# Substitutions in a nanobody designed against a tetratricopeptide repeat protein

## Sequences and site

The target was a tetratricopeptide repeat protein from Nocardioidaceae, or possibly one domain of it: MSEFEFTAPRAIFMPQRGYEDAYRTAYDLLVRRFPAEALSLIEPALAEDSDHRGLLTLRAWAYMLRAQLGRAEADLRALVERDPSDAWALHGLGRVLERQFRPAEALGYLRLAAVMSDDYDHQAAVYRVEQQLARES

The starting binder was a nanobody (VHH) of 118 residues: QLQLVESGGGLVQAGGSLRLSCTASGSYTVMGWFRQGPGKEREFVASIKSSDGRIYYADSVKGRFTISRDNAKNTLYLQMNSLKSEDTAVYYCAAFNFDPPGGPSFHWGKGTRVTVSS

A model of the two together, with the target as the first chain:
């Protein structure tokens, strides 16, 4: 049973020449829930270009599918620091923090994700965490 | 509380230039410019990371807009050149503090309107 039920990130970005095959193959593997296989393609490519946004997105997604929460958090933080409007990464970071029992920290990222998108799941996450924090205070 | 005050918006002809300013108080990890056109979602324009000065641009503005910061004045700028009608929007300054005590915080300015006429 997967604890991370996310919509896949949009495949609307332009990978660098030389990584298109690795990116497309890894994306397909992640859609089919084969994150270990996807990581075997992603990690060598990121070793050559550590700032590649598309591959970093796929690695974060792979770590989320594997429940490797600390590694997912690191990659998601790099993504949101680069582009604070990346709603997928903002929501993912918030959800990962929520899963690590850090709801106060999660709320800021979940709120920003909800501002950057019209996704009702993003709004629902904000409401859920706000209610949790109100009960704990 | 962090306060963000934008200025510099106005009406400009296509092909023209405009410079936006944002005066901030407080500390932050990233500052940036966002915009919201009529009937559109708020979208990222540009950002600058405080720790190392790294800059990112949206593809739609790359080569035409330049973000910069004056640390002495604690002021963020957006130089907008070669303006197009699709640049018409309310422009927001935003400050993001990802590492404060008590969790991350975000602050938005009230916005400054830019209208590009053809």
């Amino acid at each position: 049973m997967s604890e991370f039920e996310f919509t896949a990130p949009r495949a609307i970005f332009m990978p660098q020449r030389g990584y298109e095959d690795a990116y497309r193959t890894a994306y397909d593997l992640l859609v089919r829930r084969f994150p270990a296989e996807a990581l075997s393609l992603i990690e060598p490519a990121l070793a050559e270009d550590s700032d590649h946004r598309g591959l970093l997105t796929l690695r974060a997604w792979a770590y989320m599918l594997r429940a490797q929460l600390g590694r997912a958090e690191a990659d998601l933080r790099a993504l949101v620091e680069r582009d604070p409007s990346d709603a997928w990464a903002l929501h993912g970071l918030g959800r990962v923090l929520e899963r690590q029992f850090r709801p106060a920290e999660a709320l800021g990222y979940l709120r920003l994700a909800a501002v950057m998108s019209d996704d009702y799941d993003h709004q629902a996450a904000v409401y859920r965490v706000e209610q949790q924090l109100a009960r704990e205070s | 509380q962090l306060q963000l005050v934008e200025s510099g918006g106005g009406l400009v002809q296509a092909g023209g230039s405009l410079r936006l300013s944002c005066t901030a108080s407080g500390s932050y990890t990233v500052m940036g410019w966002f915009r919201q056109g009529p009937g559109k979602e708020r979208e990222f324009v540009a950002s600058i990371k405080s720790s190392d000065g790294r800059i990112y641009y949206a593809d739609s503005v790359k080569g035409r807009f330049t973000i910069s910061r004056d640390n002495a004045k604690n002021t963020l700028y957006l130089q907008m050149n070669s303006l197009k009608s699709e640049d018409t929007a309310v422009y927001y300054c935003a400050a993001f503090n990802f590492d404060p005590p008590g969790g991350p915080s975000f602050h938005w300015g009230k916005g400054t309107r830019v209208t590009v006429s053809s």

Residues are numbered sequentially along each chain, not by an antibody scheme. All structures and binding changes described here were predicted by a computational model, not observed in experiments.

The site comprised two neighbouring patches of the target. One ran from a helix into a loop: binder Lys49 formed a salt bridge with target Glu81, while binder Tyr56, Phe44 and Phe34 lay against target Arg82, Asp83 and Ser85, respectively. The other was a helical face bearing target Gly108, Tyr109, Leu112 and Met116, covered by binder Pro104, Phe106 and Trp108. Binder Phe96 and Phe98 each touched both patches.

Each step tested one substitution in the reference, meaning the best design up to that point.

## Step 1: Y56E

Y56E left predicted affinity diminished relative to the reference. Binder Tyr56 had rested against target Arg82, and with glutamate in its place the model found no reliable binding pose. Although glutamate can pair with arginine, a broad aromatic ring probably suited this side chain better than an opposite charge did. Tyr56 was retained.

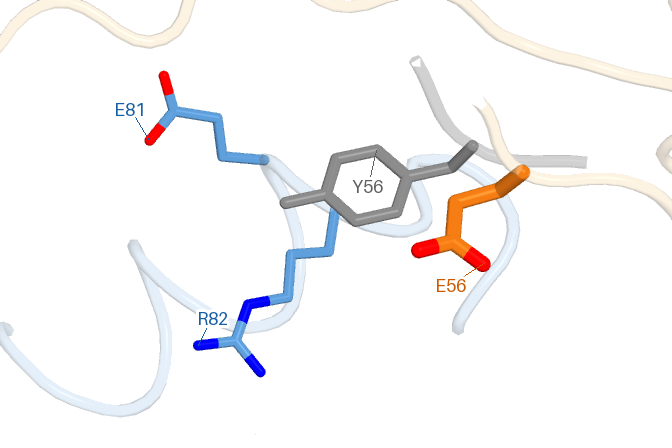
The Y56E substitution beside target Glu81 and Arg82, with the old side chain in gray, the new one in orange and target residues in blue. These views use one predicted model apiece and draw its polar contacts as dashes; the description keeps to bonds found in a majority of the models.

## Step 2: P100R

Predicted binding to the target improved after P100R. Neither proline nor arginine at binder position 100 made a consistent target contact, but elsewhere binder Phe96 gained packing against target Met116. Replacing a rigid proline may have let the loop settle differently, though no direct contact explained the gain. The variant became the reference.

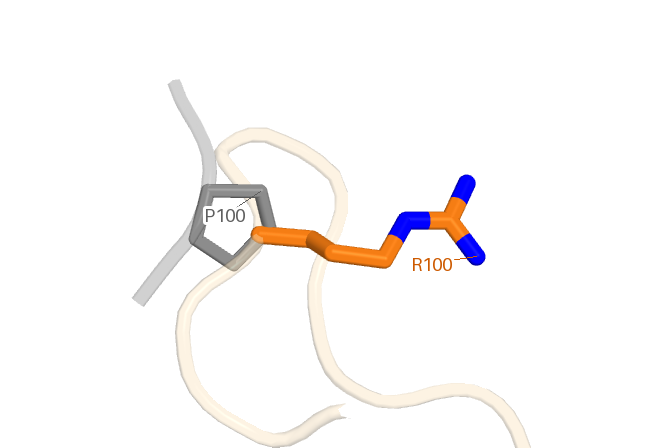
The P100R substitution, with no target residue near enough to be drawn.

## Step 3: G103R

G103R undermined the modelled interaction. Binder Gly103 had only grazed target Gly108, and the arginine variant could not be placed with confidence. A long, charged side chain may have fitted poorly so near the helix, or the loop may have needed the backbone freedom of glycine. The substitution was dropped.

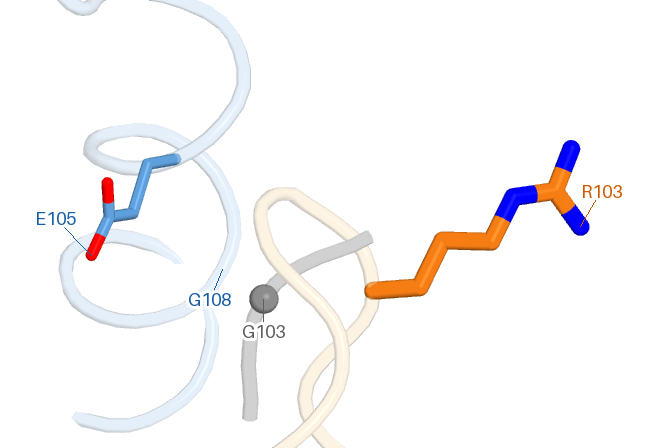
The G103R variant laid onto the earlier design's pose, with target Glu105 and Gly108.

## Step 4: P104I

With the reference as the baseline, P104I sharply lowered predicted affinity. Binder Pro104 had nestled against target Gly108, Tyr109 and Leu112, whereas isoleucine gave no dependable complex. A glycine leaves a shallow hollow on a helix surface, and the compact proline ring plausibly fitted the one at Gly108 better than a branched side chain, even a hydrophobic one. Proline stayed.

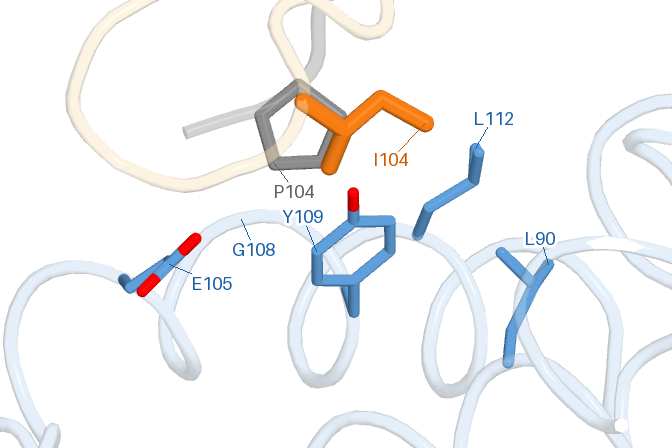
The P104I substitution with target Leu90, Glu105, Gly108, Tyr109 and Leu112.

## Step 5: F96I

According to the model, binding after F96I fell far below that of the reference. Binder Phe96 had spanned target Pro84 and Met116, linking the two patches. With isoleucine, the position of the binder became uncertain. The shorter side chain presumably lacked the reach and flat face needed to meet both residues, and it was not kept.

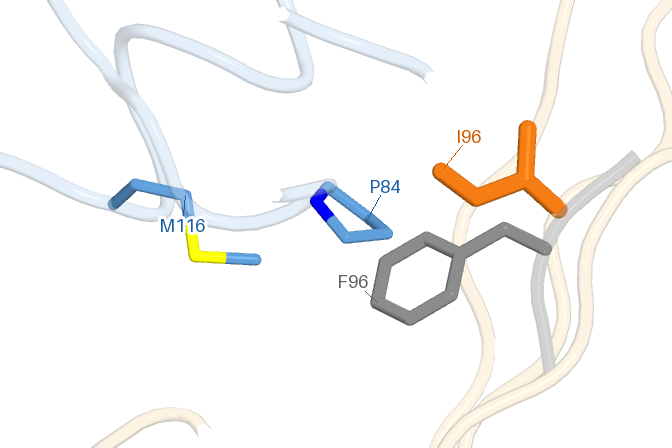
The F96I substitution with target Pro84 and Met116.

## Step 6: P104D

With P104D, the binder's predicted hold on the target loosened greatly. The packing of binder Pro104 against target Gly108, Tyr109 and Leu112 gave way to an unresolved pose. Aspartate would bring a charge to a largely nonpolar surface, but since isoleucine had also fared badly, loss of the proline ring was the likelier common cause. The reference was unchanged.

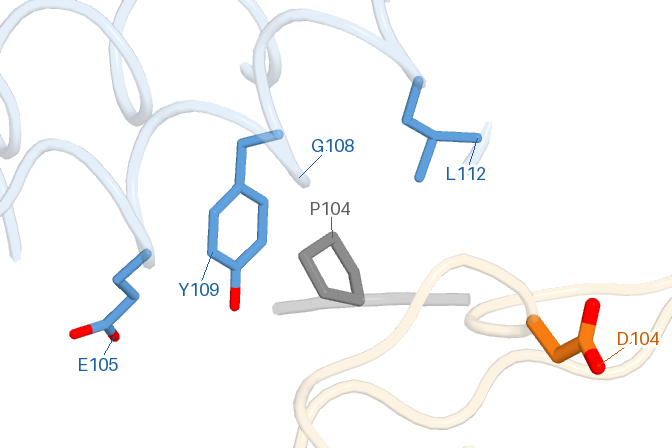
The P104D variant superimposed on the earlier design's pose, with target Glu105, Gly108, Tyr109 and Leu112.

## Step 7: S47K

S47K left computed affinity greatly diminished. Binder Ser47 had formed a hydrogen bond to the backbone of target Arg82, and no trustworthy arrangement emerged for the lysine variant. A serine that reaches the target's backbone must sit close to it, which probably left too little room for lysine. Ser47 was retained.

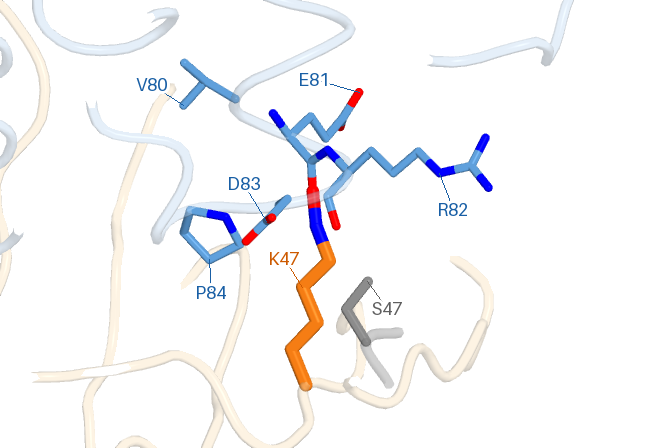
The S47K substitution with target Val80, Glu81, Arg82, Asp83 and Pro84.

## Step 8: S47F

Predicted binding was reduced after S47F. Phenylalanine had no hydroxyl to replace the bond from binder Ser47 to the backbone of target Arg82, and the model did not settle on a pose. Added bulk and the missing hydrogen bond were plausible causes, although the contacts did not show why the penalty was smaller than for lysine. The variant was set aside.

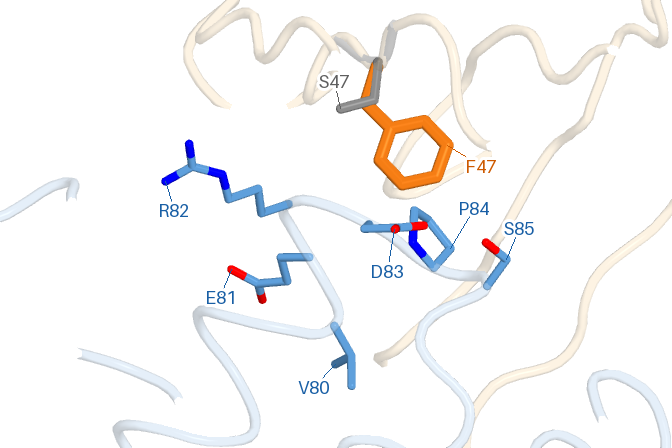
The S47F variant laid onto the earlier design's pose, with target residues Val80 through Ser85.

## Step 9: V30W

V30W severely weakened the modelled interaction. Binder Val30 had sat against target Glu81 and Pro84, while the tryptophan variant had no well-defined placement. These target residues were already approached by binder Lys49, Phe96 and Phe98, so the large indole ring probably crowded an occupied space. Valine stayed.

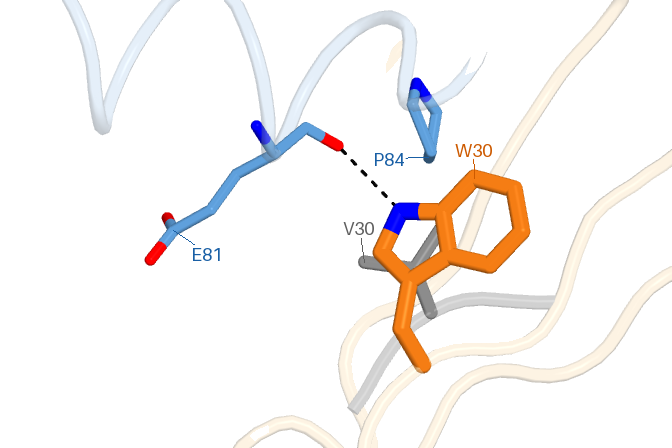
The V30W substitution with target Glu81 and Pro84.

## Step 10: S47D

Compared with the reference, S47D lowered predicted affinity. Binder Ser47 had bonded to the backbone of target Arg82, but the aspartate variant yielded no reliable contacts. Repulsion from target Glu81 and Asp83 may have contributed. However, positive, aromatic and negative replacements had all lost ground, which pointed more simply to a need for serine's small size and hydroxyl group. The substitution was not carried forward.

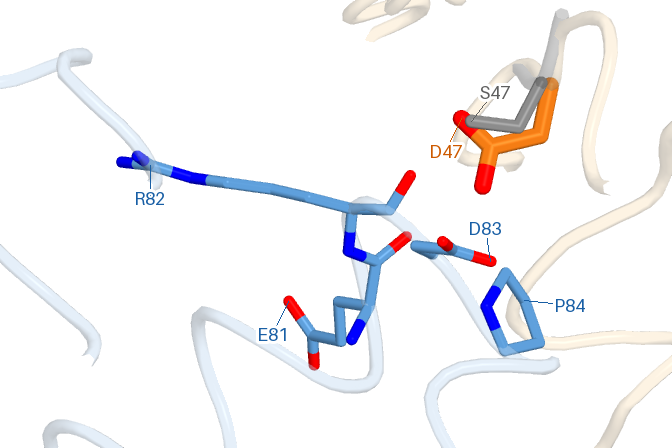
The S47D substitution with target Glu81, Arg82, Asp83 and Pro84.

## Step 11: P104H

In the model, binding after P104H moved steeply downward from the reference. The fit of binder Pro104 against target Gly108, Tyr109 and Leu112 was again replaced by an uncertain pose. Histidine thus behaved like isoleucine and aspartate despite its different chemistry, suggesting that the position depended on proline's shape, its restraint of the backbone, or both. Pro104 was kept.

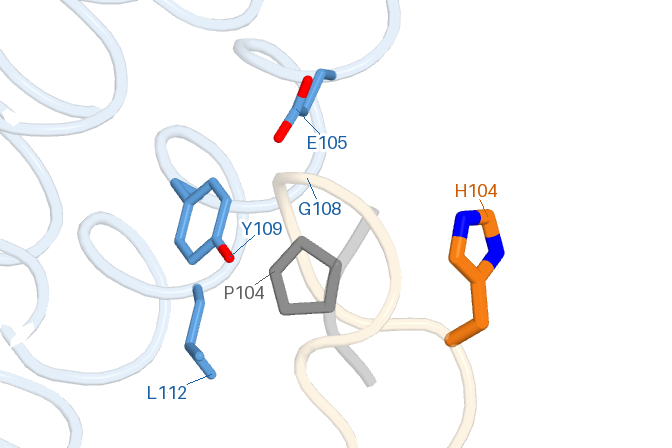
The P104H variant overlaid on the earlier design's pose, with target Glu105, Gly108, Tyr109 and Leu112.

## Step 12: K49F

With K49F, the computed hold on the target became much looser. The substitution removed the amine through which binder Lys49 had formed a salt bridge with target Glu81, and the complex could no longer be modelled with confidence. A nonpolar ring apparently could not make up for leaving that carboxylate without its partner. Lysine was retained.

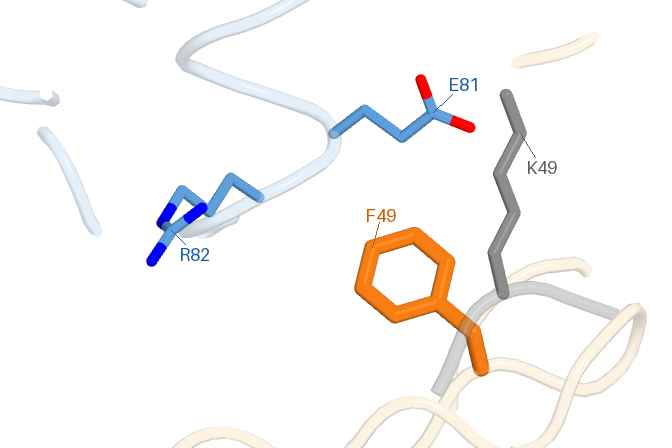
The K49F substitution with target Glu81 and Arg82.

## Step 13: F106Y

F106Y left predicted affinity greatly improved over the reference. Binder Phe106 had contacted target Leu112, Val115 and Met116, whereas Tyr106 lay against Leu112 alone, so the contacts did not account for the gain. The hydroxyl may have suited a partly exposed position, but no new hydrogen bond to the target appeared. The variant, carrying P100R and F106Y, became the reference.

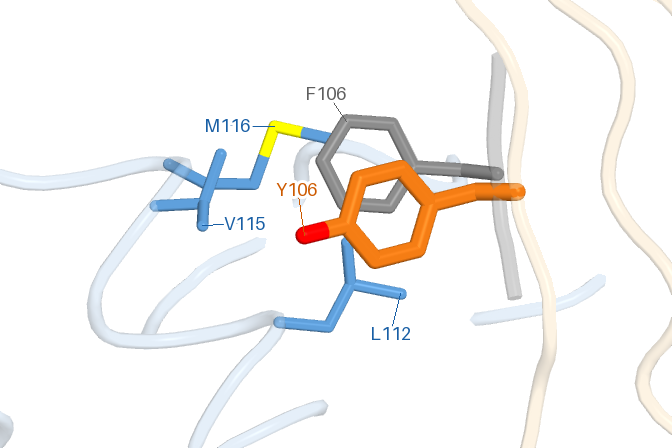
The F106Y substitution with target Leu112, Val115 and Met116.

## Step 14: I55T

Predicted binding was essentially unchanged after I55T. Neither isoleucine nor threonine at binder position 55 touched the target consistently, which probably explained why a smaller, more polar side chain mattered little. The reference kept Ile55.

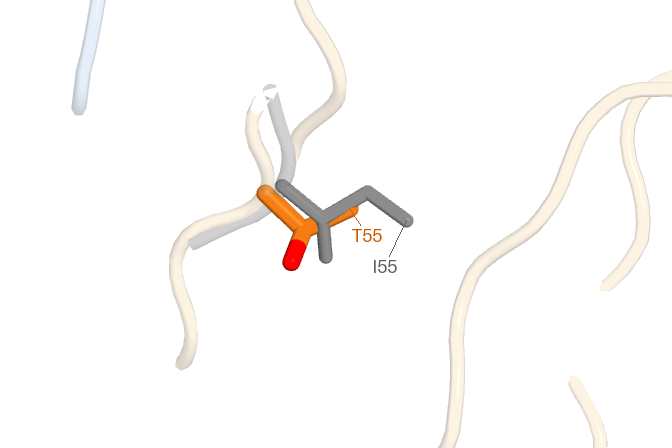
The I55T substitution, with no target residue close enough to show.

## Step 15: G102E

G102E reinforced the modelled interaction. Binder Gly102 had only brushed target Ala104 and Glu105, and Glu102 did the same. The contacts therefore offered no explanation, particularly as the new charge matched that of target Glu105. An effect on loop conformation was possible. The substitution was carried forward.

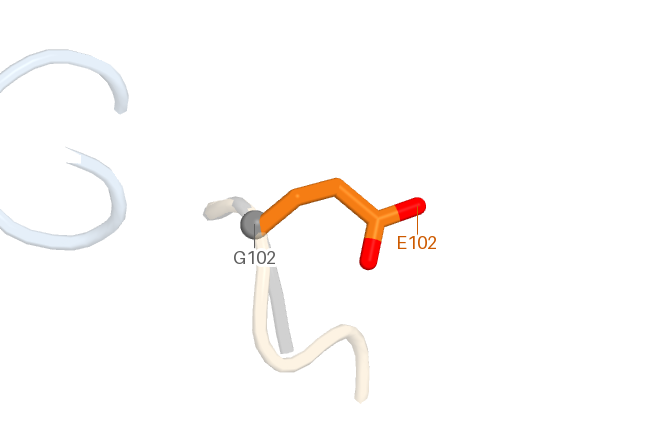
The G102E substitution, with no target residue near enough to be drawn.

## The design with P100R, G102E and F106Y

The best design overall combined these three substitutions and was predicted to bind far better than the starting nanobody: QLQLVESGGGLVQAGGSLRLSCTASGSYTVMGWFRQGPGKEREFVASIKSSDGRIYYADSVKGRFTISRDNAKNTLYLQMNSLKSEDTAVYYCAAFNFDRPEGPSYHWGKGTRVTVSS

Its interface was modelled with confidence. Binder Phe98 lay against target Val80, Glu81, Pro84 and Tyr109 and made a backbone hydrogen bond to Tyr109, while binder Phe96 contacted target Pro84, Leu112 and Met116. Binder Arg54 formed a salt bridge with target Asp51, and binder Glu41 sat near the like charge of target Asp118.

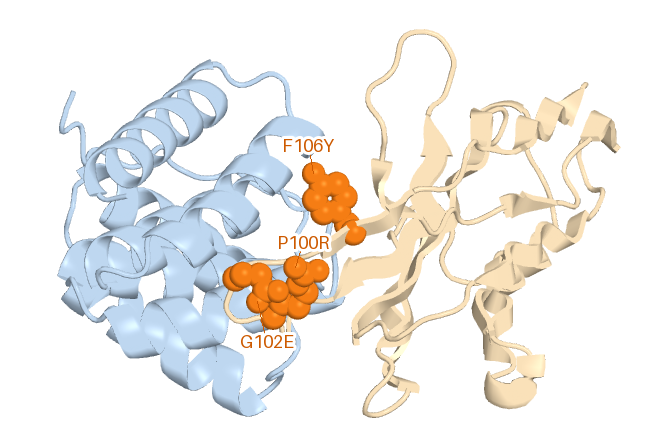
The whole final complex, with the target in pale blue, the binder in pale orange and the side chains that differ from the start as orange spheres.

## What the predictions favor in a binder for this target

Along target residues Glu81 to Ser85, the predictions favored closely matched side chains on the binder: a positive Lys49 for the salt bridge, a small Ser47 for the hydrogen bond to the backbone, a compact Val30 and an aromatic Tyr56. At the helical face, they favored binder Pro104 over target Gly108 and Tyr109, and tyrosine rather than phenylalanine at binder position 106 beside target Leu112. The aromatic ring of binder Phe96 joined the two patches. Binder Phe34, Phe44, Phe98 and Trp108 also lined the interface, but were not varied.

The predictions argued against enlarging binder residues 30, 47 or 103, replacing Pro104, removing the charge of Lys49, or giving up the rings at positions 56 and 96. Predicted gains came from the conservative change at position 106 and from Arg100 and Glu102, binder loop residues with little or no direct contact with the target.